Q: A tryptophan, with another beside it in the sequence, stands out in the site where an antibody Fv meets this DUF5348 domain-containing protein.

The target is: MKIKFKSEYHMNEFAGINLGWSSHNKDLTLRYGMNPFEVEVDVTGWWWDTVDGDFTIHKAGEGIYFEIVVAS

The starting Fv is: VH: EVQLVESGAEVKKPGSSVKVSCKASGYIFTHRYIHWVRQAPGQGLEWMGGIFAKYGSTYYAQKFQGRVTITADESTSTAYMELSSLRSEDTAVYYCARGNPRVFSQLDVWGQGTTVTVSS VL: QSALTQPASVSGSLGQSVTISCTGTSSDVGHLTDVSWYQQHPGKAPNLMIYEEYRALGVSNRFSGSKSGNTASLTISGLQAEDEADYYCSSLAGIYNVVFGGGTKLTVL

Predicted starting complex, target first:
Amino acid sequence: MKIKFKSEYHMNEFAGINLGWSSHNKDLTLRYGMNPFEVEVDVTGWWWDTVDGDFTIHKAGEGIYFEIVVAS
Amino acid sequence: EVQLVESGAEVKKPGSSVKVSCKASGYIFTHRYIHWVRQAPGQGLEWMGGIFAKYGSTYYAQKFQGRVTITADESTSTAYMELSSLRSEDTAVYYCARGNPRVFSQLDVWGQGTTVTVSS
Amino acid sequence: QSALTQPASVSGSLGQSVTISCTGTSSDVGHLTDVSWYQQHPGKAPNLMIYEEYRALGVSNRFSGSKSGNTASLTISGLQAEDEADYYCSSLAGIYNVVFGGGTKLTVL
């Protein structure tokens, strides 16, 4: 499944989550920017794991910053 | 399928050490923590520590600091827990469990457990 | 430092509801952070059921989690025989430390 940030505003808001605690979300935004990227739902159903294995997104809490990219 | 498979049961004498292995499969080993949790007979769960294999970062419960060593081998996707200076109260089932990089305390997949018996 | 206190046992009849509590005894900022609930049947490894109010994939909607103040609660409605098990809560303690509650044995009457 491919997702992307809804807007630069949403990307910047997401990057600020865990600031000072972890650079995870900031590093994710630097990796993909506004470009689509692939994720898979994890075994719990709570997380989107990036296919490259580097990042994990909380579906319920952080999913609002992304939209699903529908193939034409 | 994500799986954690632990090494077999151990019988040890007081004062010795035990090293339990935990082989991971079905996911990218360096993406997740591996935690170690033990359970003495008839008792509750007790967190011992964990490792994040990507950086080799280790974390230990204060109770076990100095007696437990947690390591990982990325090339074999295997984590290890070594407990030294064993006592009879260390008799327990030792579990490995997969953690989460966003929620440190979330242990979503567990090994089958390794029974360690410490007796004279 | 923080301990999580659970009742040692709870019981309920088939079809009824039970609630298992998990209370943090520490005054630390962020106590009961990232609360999870695990189910353990005899001779089996624990199974992650709930994170905060969210159910893991495949967990029945009869199970629900909630939190208020320093107490988290697991509620099991429509109690079934298979729900008889030990239940553990967990919380993040500090930044890189995990604490489990003492466990609660659920008996289905």
């Amino acid at each position: 499944m491919k997702i992307k940030f809804k807007s630069e505003y949403h990307m910047n808001e997401f990057a600020g989550i865990n600031l000072g605690w972890s650079s995870h979300n900031k590093d994710l935004t630097l990796r993909y920017g506004m470009n689509p990227f692939e994720v898979e739902v994890d075994v719990t159903g709570w997380w989107w794991d990036t296919v490259d294995g580097d990042f994990t997104i909380h579906k319920a809490g952080e999913g609002i910053y992304f939209e699903i990219v529908v193939a034409s | 399928e994500v799986q954690l498979v632990e090494s077999g049961a151990e019988v040890k004498k007081p004062g010795s050490s035990v090293k339990v292995s935990c082989k991971a499969s079905g996911y990218i080993f360096t993406h997740r923590y591996i935690h170690w949790v033990r359970q003495a007979p008839g008792q509750g769960l007790e967190w011992m520590g964990g490792i994040f294999a990507k950086y080799g970062s280790t974390y230990y419960a204060q109770k076990f600091q100095g007696r437990v060593t947690i390591t990982a081998d990325e090339s074999t996707s295997t984590a290890y827990m070594e407990l030294s200076s064993l006592r009879s109260e260390d008799t327990a089932v030792y579990y490995c469990a997969r953690g989460n990089p966003r929620v440190f305390s979330q242990l979503d997949v567990w090994g089958q457990g390794t029974t360690v018996t410490v007796s004279s | 430092q923080s301990a999580l206190t659970q009742p040692a046992s709870v019981s309920g009849s088939l079809g009824q509801s039970v609630t298992i509590s998990c209370t943090g005894t520490s005054s630390d900022v962020g106590h009961l952070t990232d609360v999870s609930w695990y189910q353990q049947h005899p001779g089996k490894a624990p199974n992650l059921m709930i994170y905060e109010e969210y159910r893991a994939l495949g967990v029945s909607n009869r199970f629900s989690g909630s939190k208020s103040g320093n107490t988290a609660s697991l509620t099991i409605s429509g109690l079934q025989a298979e729900d008889e098990a030990d239940y553990y809560c967990s919380s993040l303690a500090g930044i890189y430390n995990v604490v489990f509650g003492g466990g609660t044995k659920l008996t289905v009457l």

How are its mutants compared?

A: Every effect on binding is inferred from predicted structures of the complex and computed assessments of their interfaces, not from measurement. Each mutant is built on the incumbent, the best design so far, and compared with it. Numbering is sequential along each chain, and VH or VL marks the binder's residues.

Q: What does VH R32Q do?

A: VH Arg32, in CDR-H1, forms salt bridges with target Asp42 and Asp49. The mutant ranks lower. It cannot be placed reliably on the target, but a neutral glutamine probably fails to replace the charge pairing.

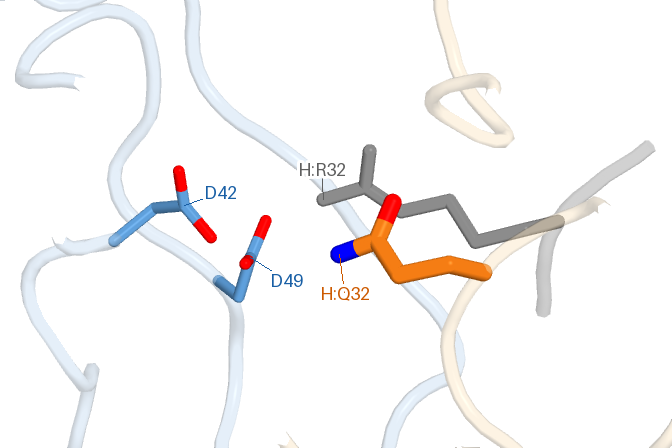
VH R32Q is shown with target Asp42 and Asp49, the old side chain in gray, the new one in orange and target residues in blue. The close-ups each come from a single predicted structure, whose polar contacts are dashed; the description keeps to bonds found in a majority of the models.

Q: And VH R32E with VL G94E?

A: The same arginine is replaced, along with a CDR-L3 glycine that grazes target Trp21. The calculation disfavors the pair, and the pose is uncertain. Glutamate facing the target's aspartates would plausibly be repelled, though either mutation could contribute.

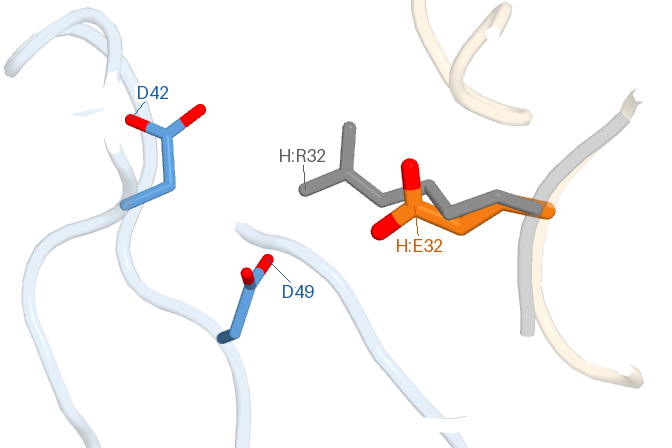
VH R32E is laid onto the earlier design's pose, beside target Asp42 and Asp49.

Q: What about VH P101E with VL G94R?

A: VH Pro101, in CDR-H3, lies just within reach of target Thr56, as VL Gly94 does of target Trp21. This combination is predicted to weaken binding. No dependable pose emerges, so the contacts cannot say why.

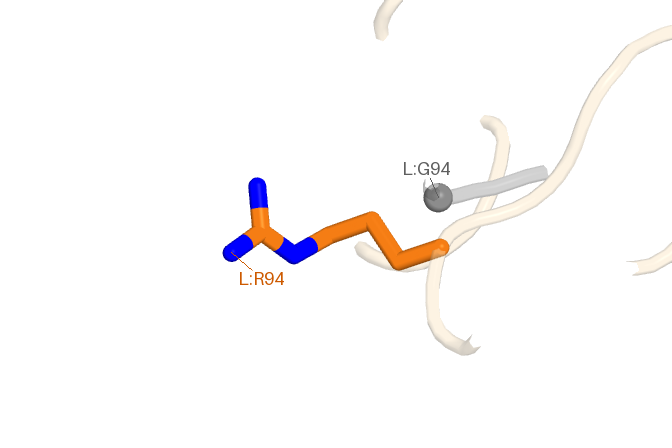
VL G94R is laid onto the earlier design's pose, with no target residue close enough to draw.

Q: How does VL Y54M/R55S fare?

A: In CDR-L2, VL Tyr54 rests against target Trp46, His58 and Ala60, and VL Arg55 makes a backbone hydrogen bond to that tryptophan. The mutant ranks far higher and becomes the incumbent.

The methionine keeps target His58 and Ala60, while the serine only brushes Trp46. Across the interface, VH Lys54 gains a hydrogen bond to the backbone of target Asp52, and VH Tyr55 gains one to target Asp54. Backbone hydrogen bonds to target Thr44 and Thr56 disappear. The Fv may be settling into a better position overall, but neither mutation can be credited alone.

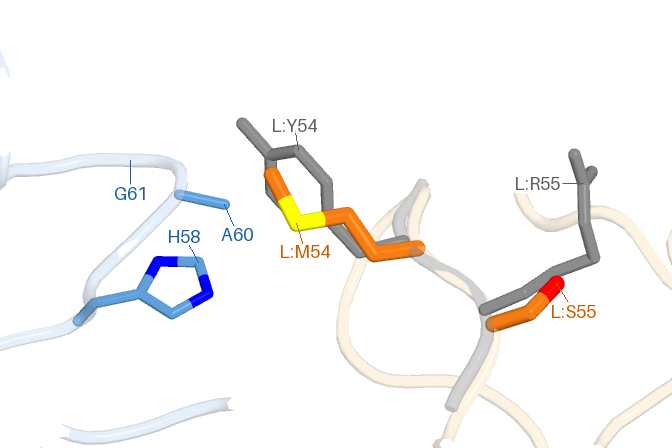
VL Y54M/R55S is shown with target His58, Ala60 and Gly61, the old binder laid onto the new pose.

Q: What happens with VH R102K?

A: VH Arg102, in CDR-H3, lies against target His24, Trp47 and Thr56 and forms a salt bridge with Glu62. Lysine is disfavored, so the arginine stays. The lysine keeps those contacts and adds a hydrogen bond to target Asn25, which leaves the result unexplained. Arginine's broad, flat end may simply fit better.

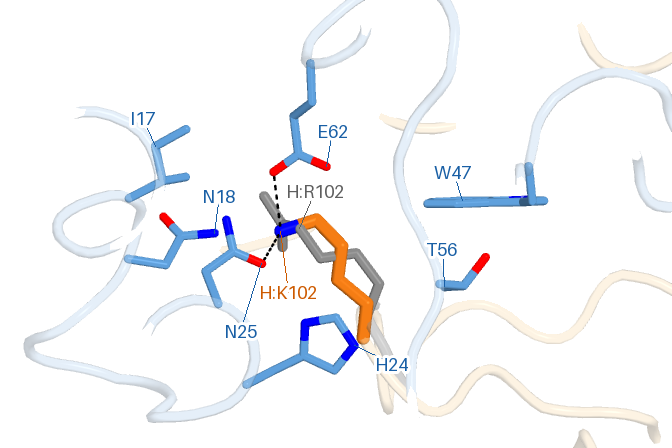
VH R102K is shown among target Ile17, Asn18, His24, Asn25, Trp47, Thr56 and Glu62.

Q: And VH F52R/P101R/Q106I?

A: VH Phe52, in CDR-H2, hardly reaches target Gly53. In CDR-H3, VH Pro101 now sits against target Phe55 and Thr56, and VH Gln106 against target Trp46 and Trp47. Together the mutations are predicted to strengthen binding, and all three carry forward.

VH Arg52 forms a salt bridge with target Asp54, while VH Arg101 pairs with target Asp27 and touches His24. VH Ile106 rests on target Trp47, which gains a hydrogen bond from VH Asp108. Positive charges facing acids and a nonpolar side chain on an indole ring are all plausible gains, though their shares are unknown.

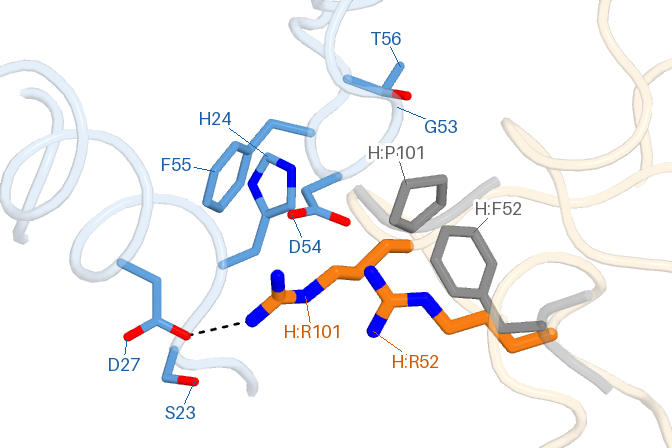
VH F52R/P101R is shown with target Ser23, His24, Asp27, Gly53, Asp54, Phe55 and Thr56.

Q: What does VH V109Y do?

A: VH Val109, at the end of CDR-H3, has marginal contact with target Thr44. The mutant ranks about level, and the incumbent stays. The tyrosine does lean on that threonine, and some packing appears elsewhere, but the extra contact seems to add little.

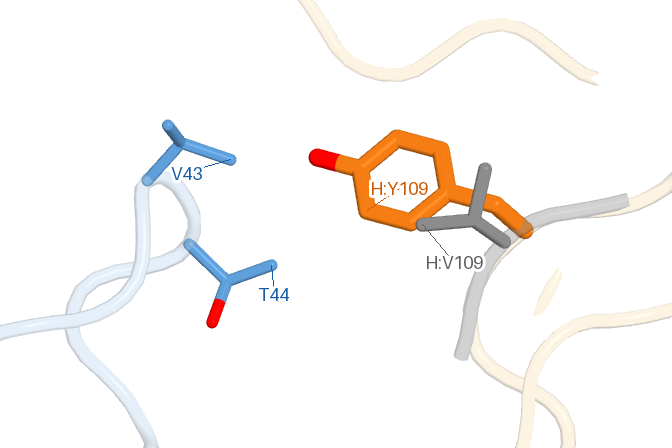
VH V109Y is shown beside target Val43 and Thr44.

Q: What about VL M54Y, which restores the starting residue?

A: VL Met54 touches target His58 and Ala60. The calculation favors tyrosine, making this mutant the incumbent. The ring keeps those neighbors and adds target Trp46 and Gly61, although VH His31 loses a hydrogen bond to the backbone of target Val51.

An aromatic side chain probably fills this patch better. That hints that VL R55S drove the earlier gain, but VH has changed in between, so the case is not settled.

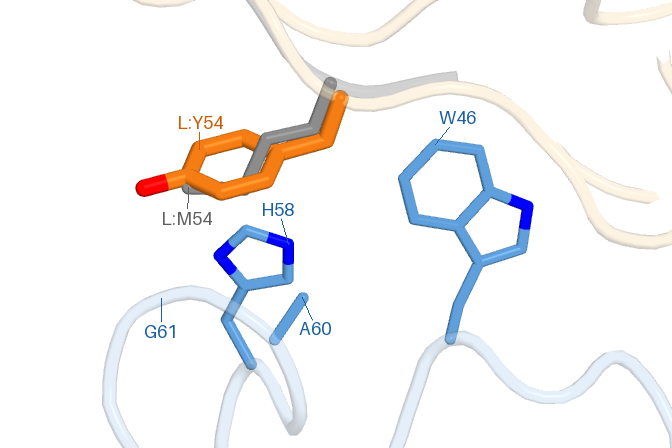
VL M54Y is shown with target Trp46, His58, Ala60 and Gly61.

Q: How does VH R32Y/R102K fare?

A: VH Arg32 pairs with target Asp42 and Asp49 and now touches Trp47. VH Arg102 pairs with target Glu62 and lies against His24 and Thr56. The mutant ranks far lower.

The tyrosine offers the aspartates hydrogen bonds in place of salt bridges. The lysine retains target Glu62, but neighboring VH Arg101 loses target Asp27. Lost charge pairing is a likely cause, and the lysine, already disfavored alone, may add to it.

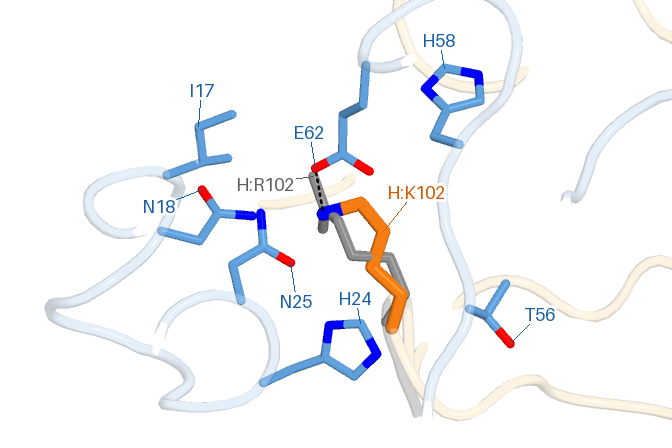
VH R102K is shown with target Ile17, Asn18, His24, Asn25, Thr56, His58 and Glu62.

Q: And VH D108N with VL T33L/Y54F?

A: VH Asp108 hydrogen-bonds to target Trp47 while sitting near the like charge of Asp42. VL Thr33, in CDR-L1, touches and hydrogen-bonds to target Trp21, and VL Tyr54 covers the patch around target Trp46. Predicted binding weakens sharply.

The asparagine bonds to target Thr44 instead, the leucine meets Trp21 without a hydrogen bond, and the phenylalanine keeps the tyrosine's neighbors. VL Asp34 also loses its bond to target Asn18. These polar losses may outweigh any relief of charge repulsion, though no single mutation is isolated.

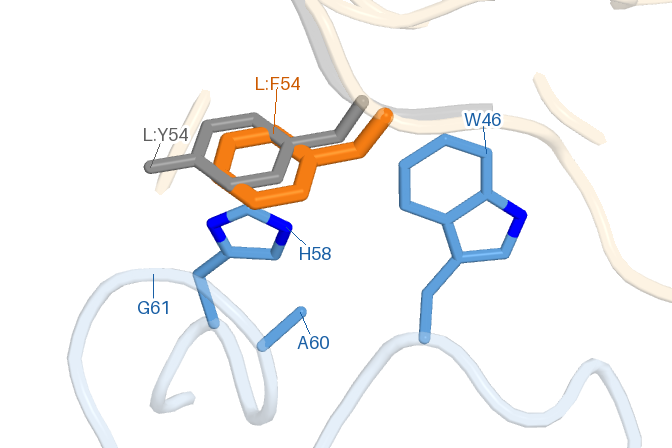
VL Y54F is shown with target Trp46, His58, Ala60 and Gly61.

Q: What happens with VL I95F?

A: VL Ile95, in CDR-L3, only skims target Trp21 in the incumbent. The ranking is essentially unchanged, and isoleucine is kept. Phenylalanine makes fuller contact with the tryptophan, so more bulk here appears tolerated but unrewarded.

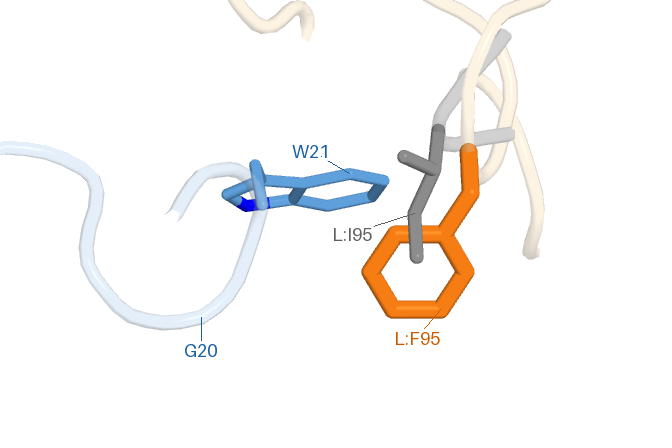
VL I95F is shown beside target Gly20 and Trp21.

Q: What about VH R32F with VL T33I?

A: The arginine engages target Asp42, Asp49 and Trp47, and the threonine hydrogen-bonds to target Trp21. This pair is disfavored. Phenylalanine merely rests against target Asp49, and isoleucine against Trp21. Each gives up a polar interaction for plain contact, which probably accounts for the drop.

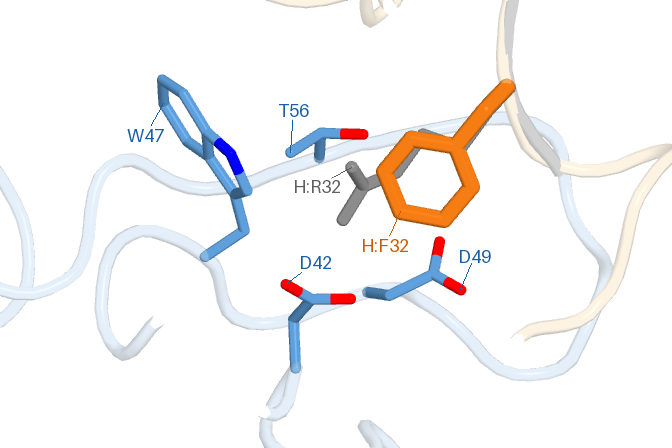
VH R32F is shown with target Asp42, Trp47, Asp49 and Thr56.

Q: And VH R32S/I106E with VL S55T?

A: VH Arg32 holds the same aspartates, VH Ile106 lies on target Trp47, and VL Ser55 grazes target Trp46. The mutant ranks far below the incumbent.

VH Ser32 finds no lasting partner. VH Glu106 touches both tryptophans and hydrogen-bonds to target Trp47, but brings its charge near Asp42. VL Thr55 makes a backbone hydrogen bond to target Trp46. Salt bridges from VH Arg52 to target Asp54 and from VH Arg98 to target Asp42 vanish. A more negative binder surface probably suits this acidic region poorly.

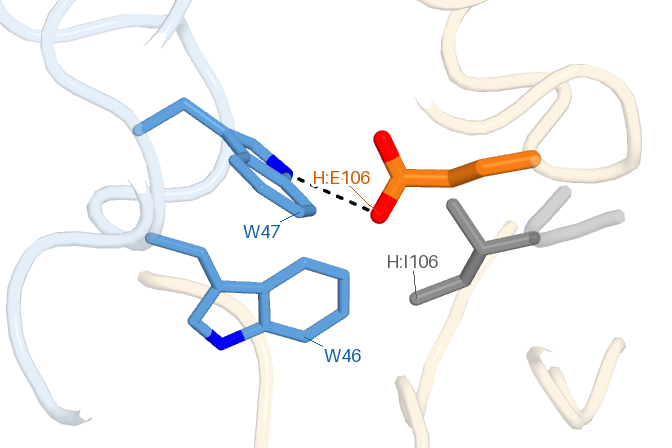
VH I106E is shown with target Trp46 and Trp47.

Q: What does VH R98Q/R101K do?

A: In CDR-H3, VH Arg98 pairs with target Asp42. VH Arg101 pairs with target Asp27, touches His24 and bonds to the backbone of Asp54. The calculation strongly disfavors the change.

The glutamine scarcely reaches target Val43, and the lysine shifts to the target stretch from Gly53 to Thr56, bonding to its backbone. Neither makes a salt bridge, and VH Arg52 loses its own. Those losses likely matter, and keeping a positive charge evidently does not guarantee keeping its partner.

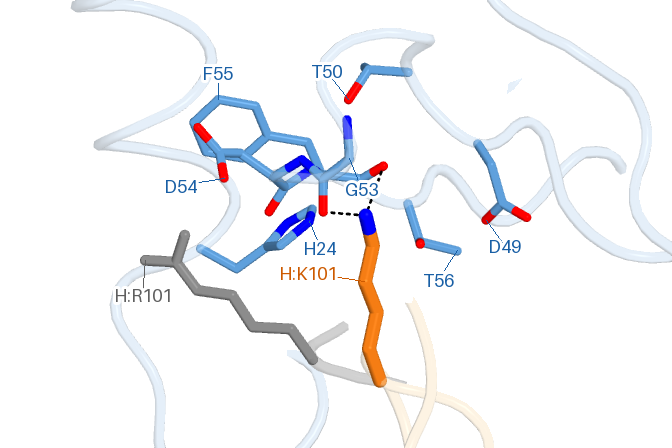
VH R101K is shown with target His24, Asp49, Thr50, Gly53, Asp54, Phe55 and Thr56.

Q: How does VH H31P fare?

A: VH His31, in CDR-H1, lies against target Val51 and Gly53. Proline is predicted to weaken binding greatly. It touches target Gly53 and Asp54, but adjacent VH Arg32 loses target Asp42 and Trp47, and VH Arg52 loses its salt bridge. Proline's constrained backbone may reshape the loop and displace these arginines.

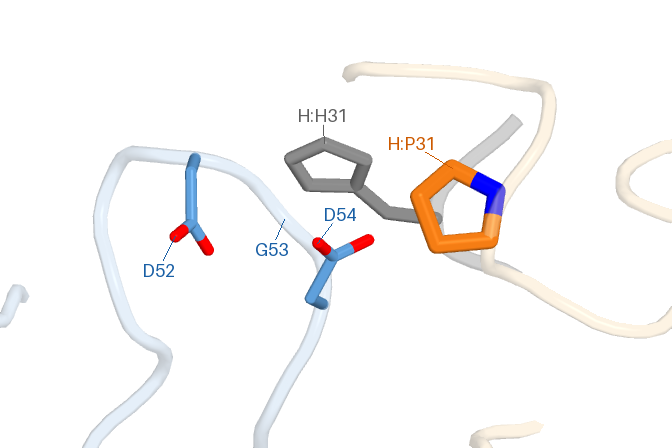
VH H31P is shown with target Asp52, Gly53 and Asp54, the old binder laid onto the new pose.

Q: And VH H31Q/R102W?

A: The histidine touches target Val51 and Gly53, while the arginine meets target His24 and Thr56 and pairs with Glu62. This mutant ranks much lower.

The glutamine reaches target Asp49, Gly53 and the backbone of Thr50. The tryptophan adds contact with target Trp47 and His58, but offers Glu62 a hydrogen bond without a charge. VH Val103 loses target Trp47, and VL Asp34 its bond to target Asn18. Lost charge and added bulk are plausible causes, though the glutamine may share the blame.

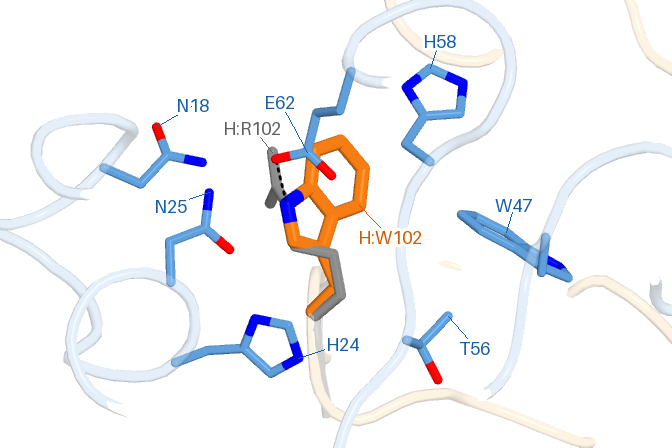
VH R102W is shown with target Asn18, His24, Asn25, Trp47, Thr56, His58 and Glu62.

Q: Which design ranks highest overall?

A: It is the one carrying VH F52R/P101R/Q106I and VL R55S, with VL Tyr54 restored. It ranks far above the start, and its interface is predicted with confidence.

Its sequence is: VH: EVQLVESGAEVKKPGSSVKVSCKASGYIFTHRYIHWVRQAPGQGLEWMGGIRAKYGSTYYAQKFQGRVTITADESTSTAYMELSSLRSEDTAVYYCARGNRRVFSILDVWGQGTTVTVSS VL: QSALTQPASVSGSLGQSVTISCTGTSSDVGHLTDVSWYQQHPGKAPNLMIYEEYSALGVSNRFSGSKSGNTASLTISGLQAEDEADYYCSSLAGIYNVVFGGGTKLTVL

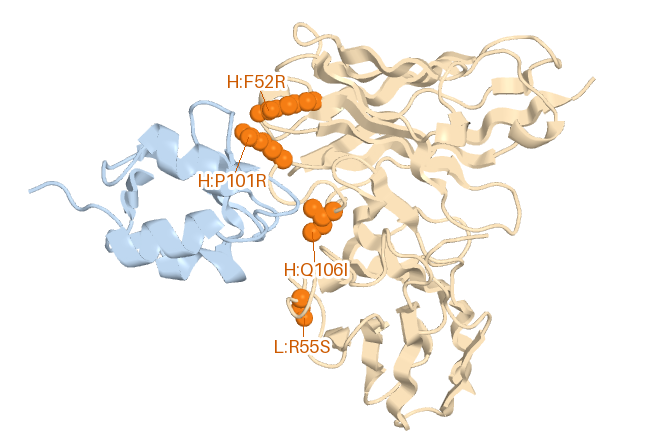
The whole final complex is shown with the target pale blue, the binder pale orange and the side chains that differ from the start as orange spheres.

Q: What does this target want from a binder?

A: The predictions favor arginines facing its acids: VH Arg32 at target Asp42 and Asp49, VH Arg98 at target Asp42, VH Arg52 at target Asp54, VH Arg101 at target Asp27, and VH Arg102 at target Glu62. Single mutations support VH Arg32 and Arg102, while the others rest on combined changes.

They also favor covering the target's tryptophans. VL Tyr54 outranks methionine beside target Trp46, and nonpolar VH Val103 and Ile106 lie on target Trp47. The best design has a small serine at VL 55 and keeps hydrogen bonds from VH Asp108 to target Trp47 and from VL Thr33 to target Trp21.

The calculations argue against proline at VH 31, lysine at VH 102, and combinations that add acid near target Asp42 or trade polar pairings for bulk. Aromatic rings at VH 109 or VL 95 add contact without a predicted gain.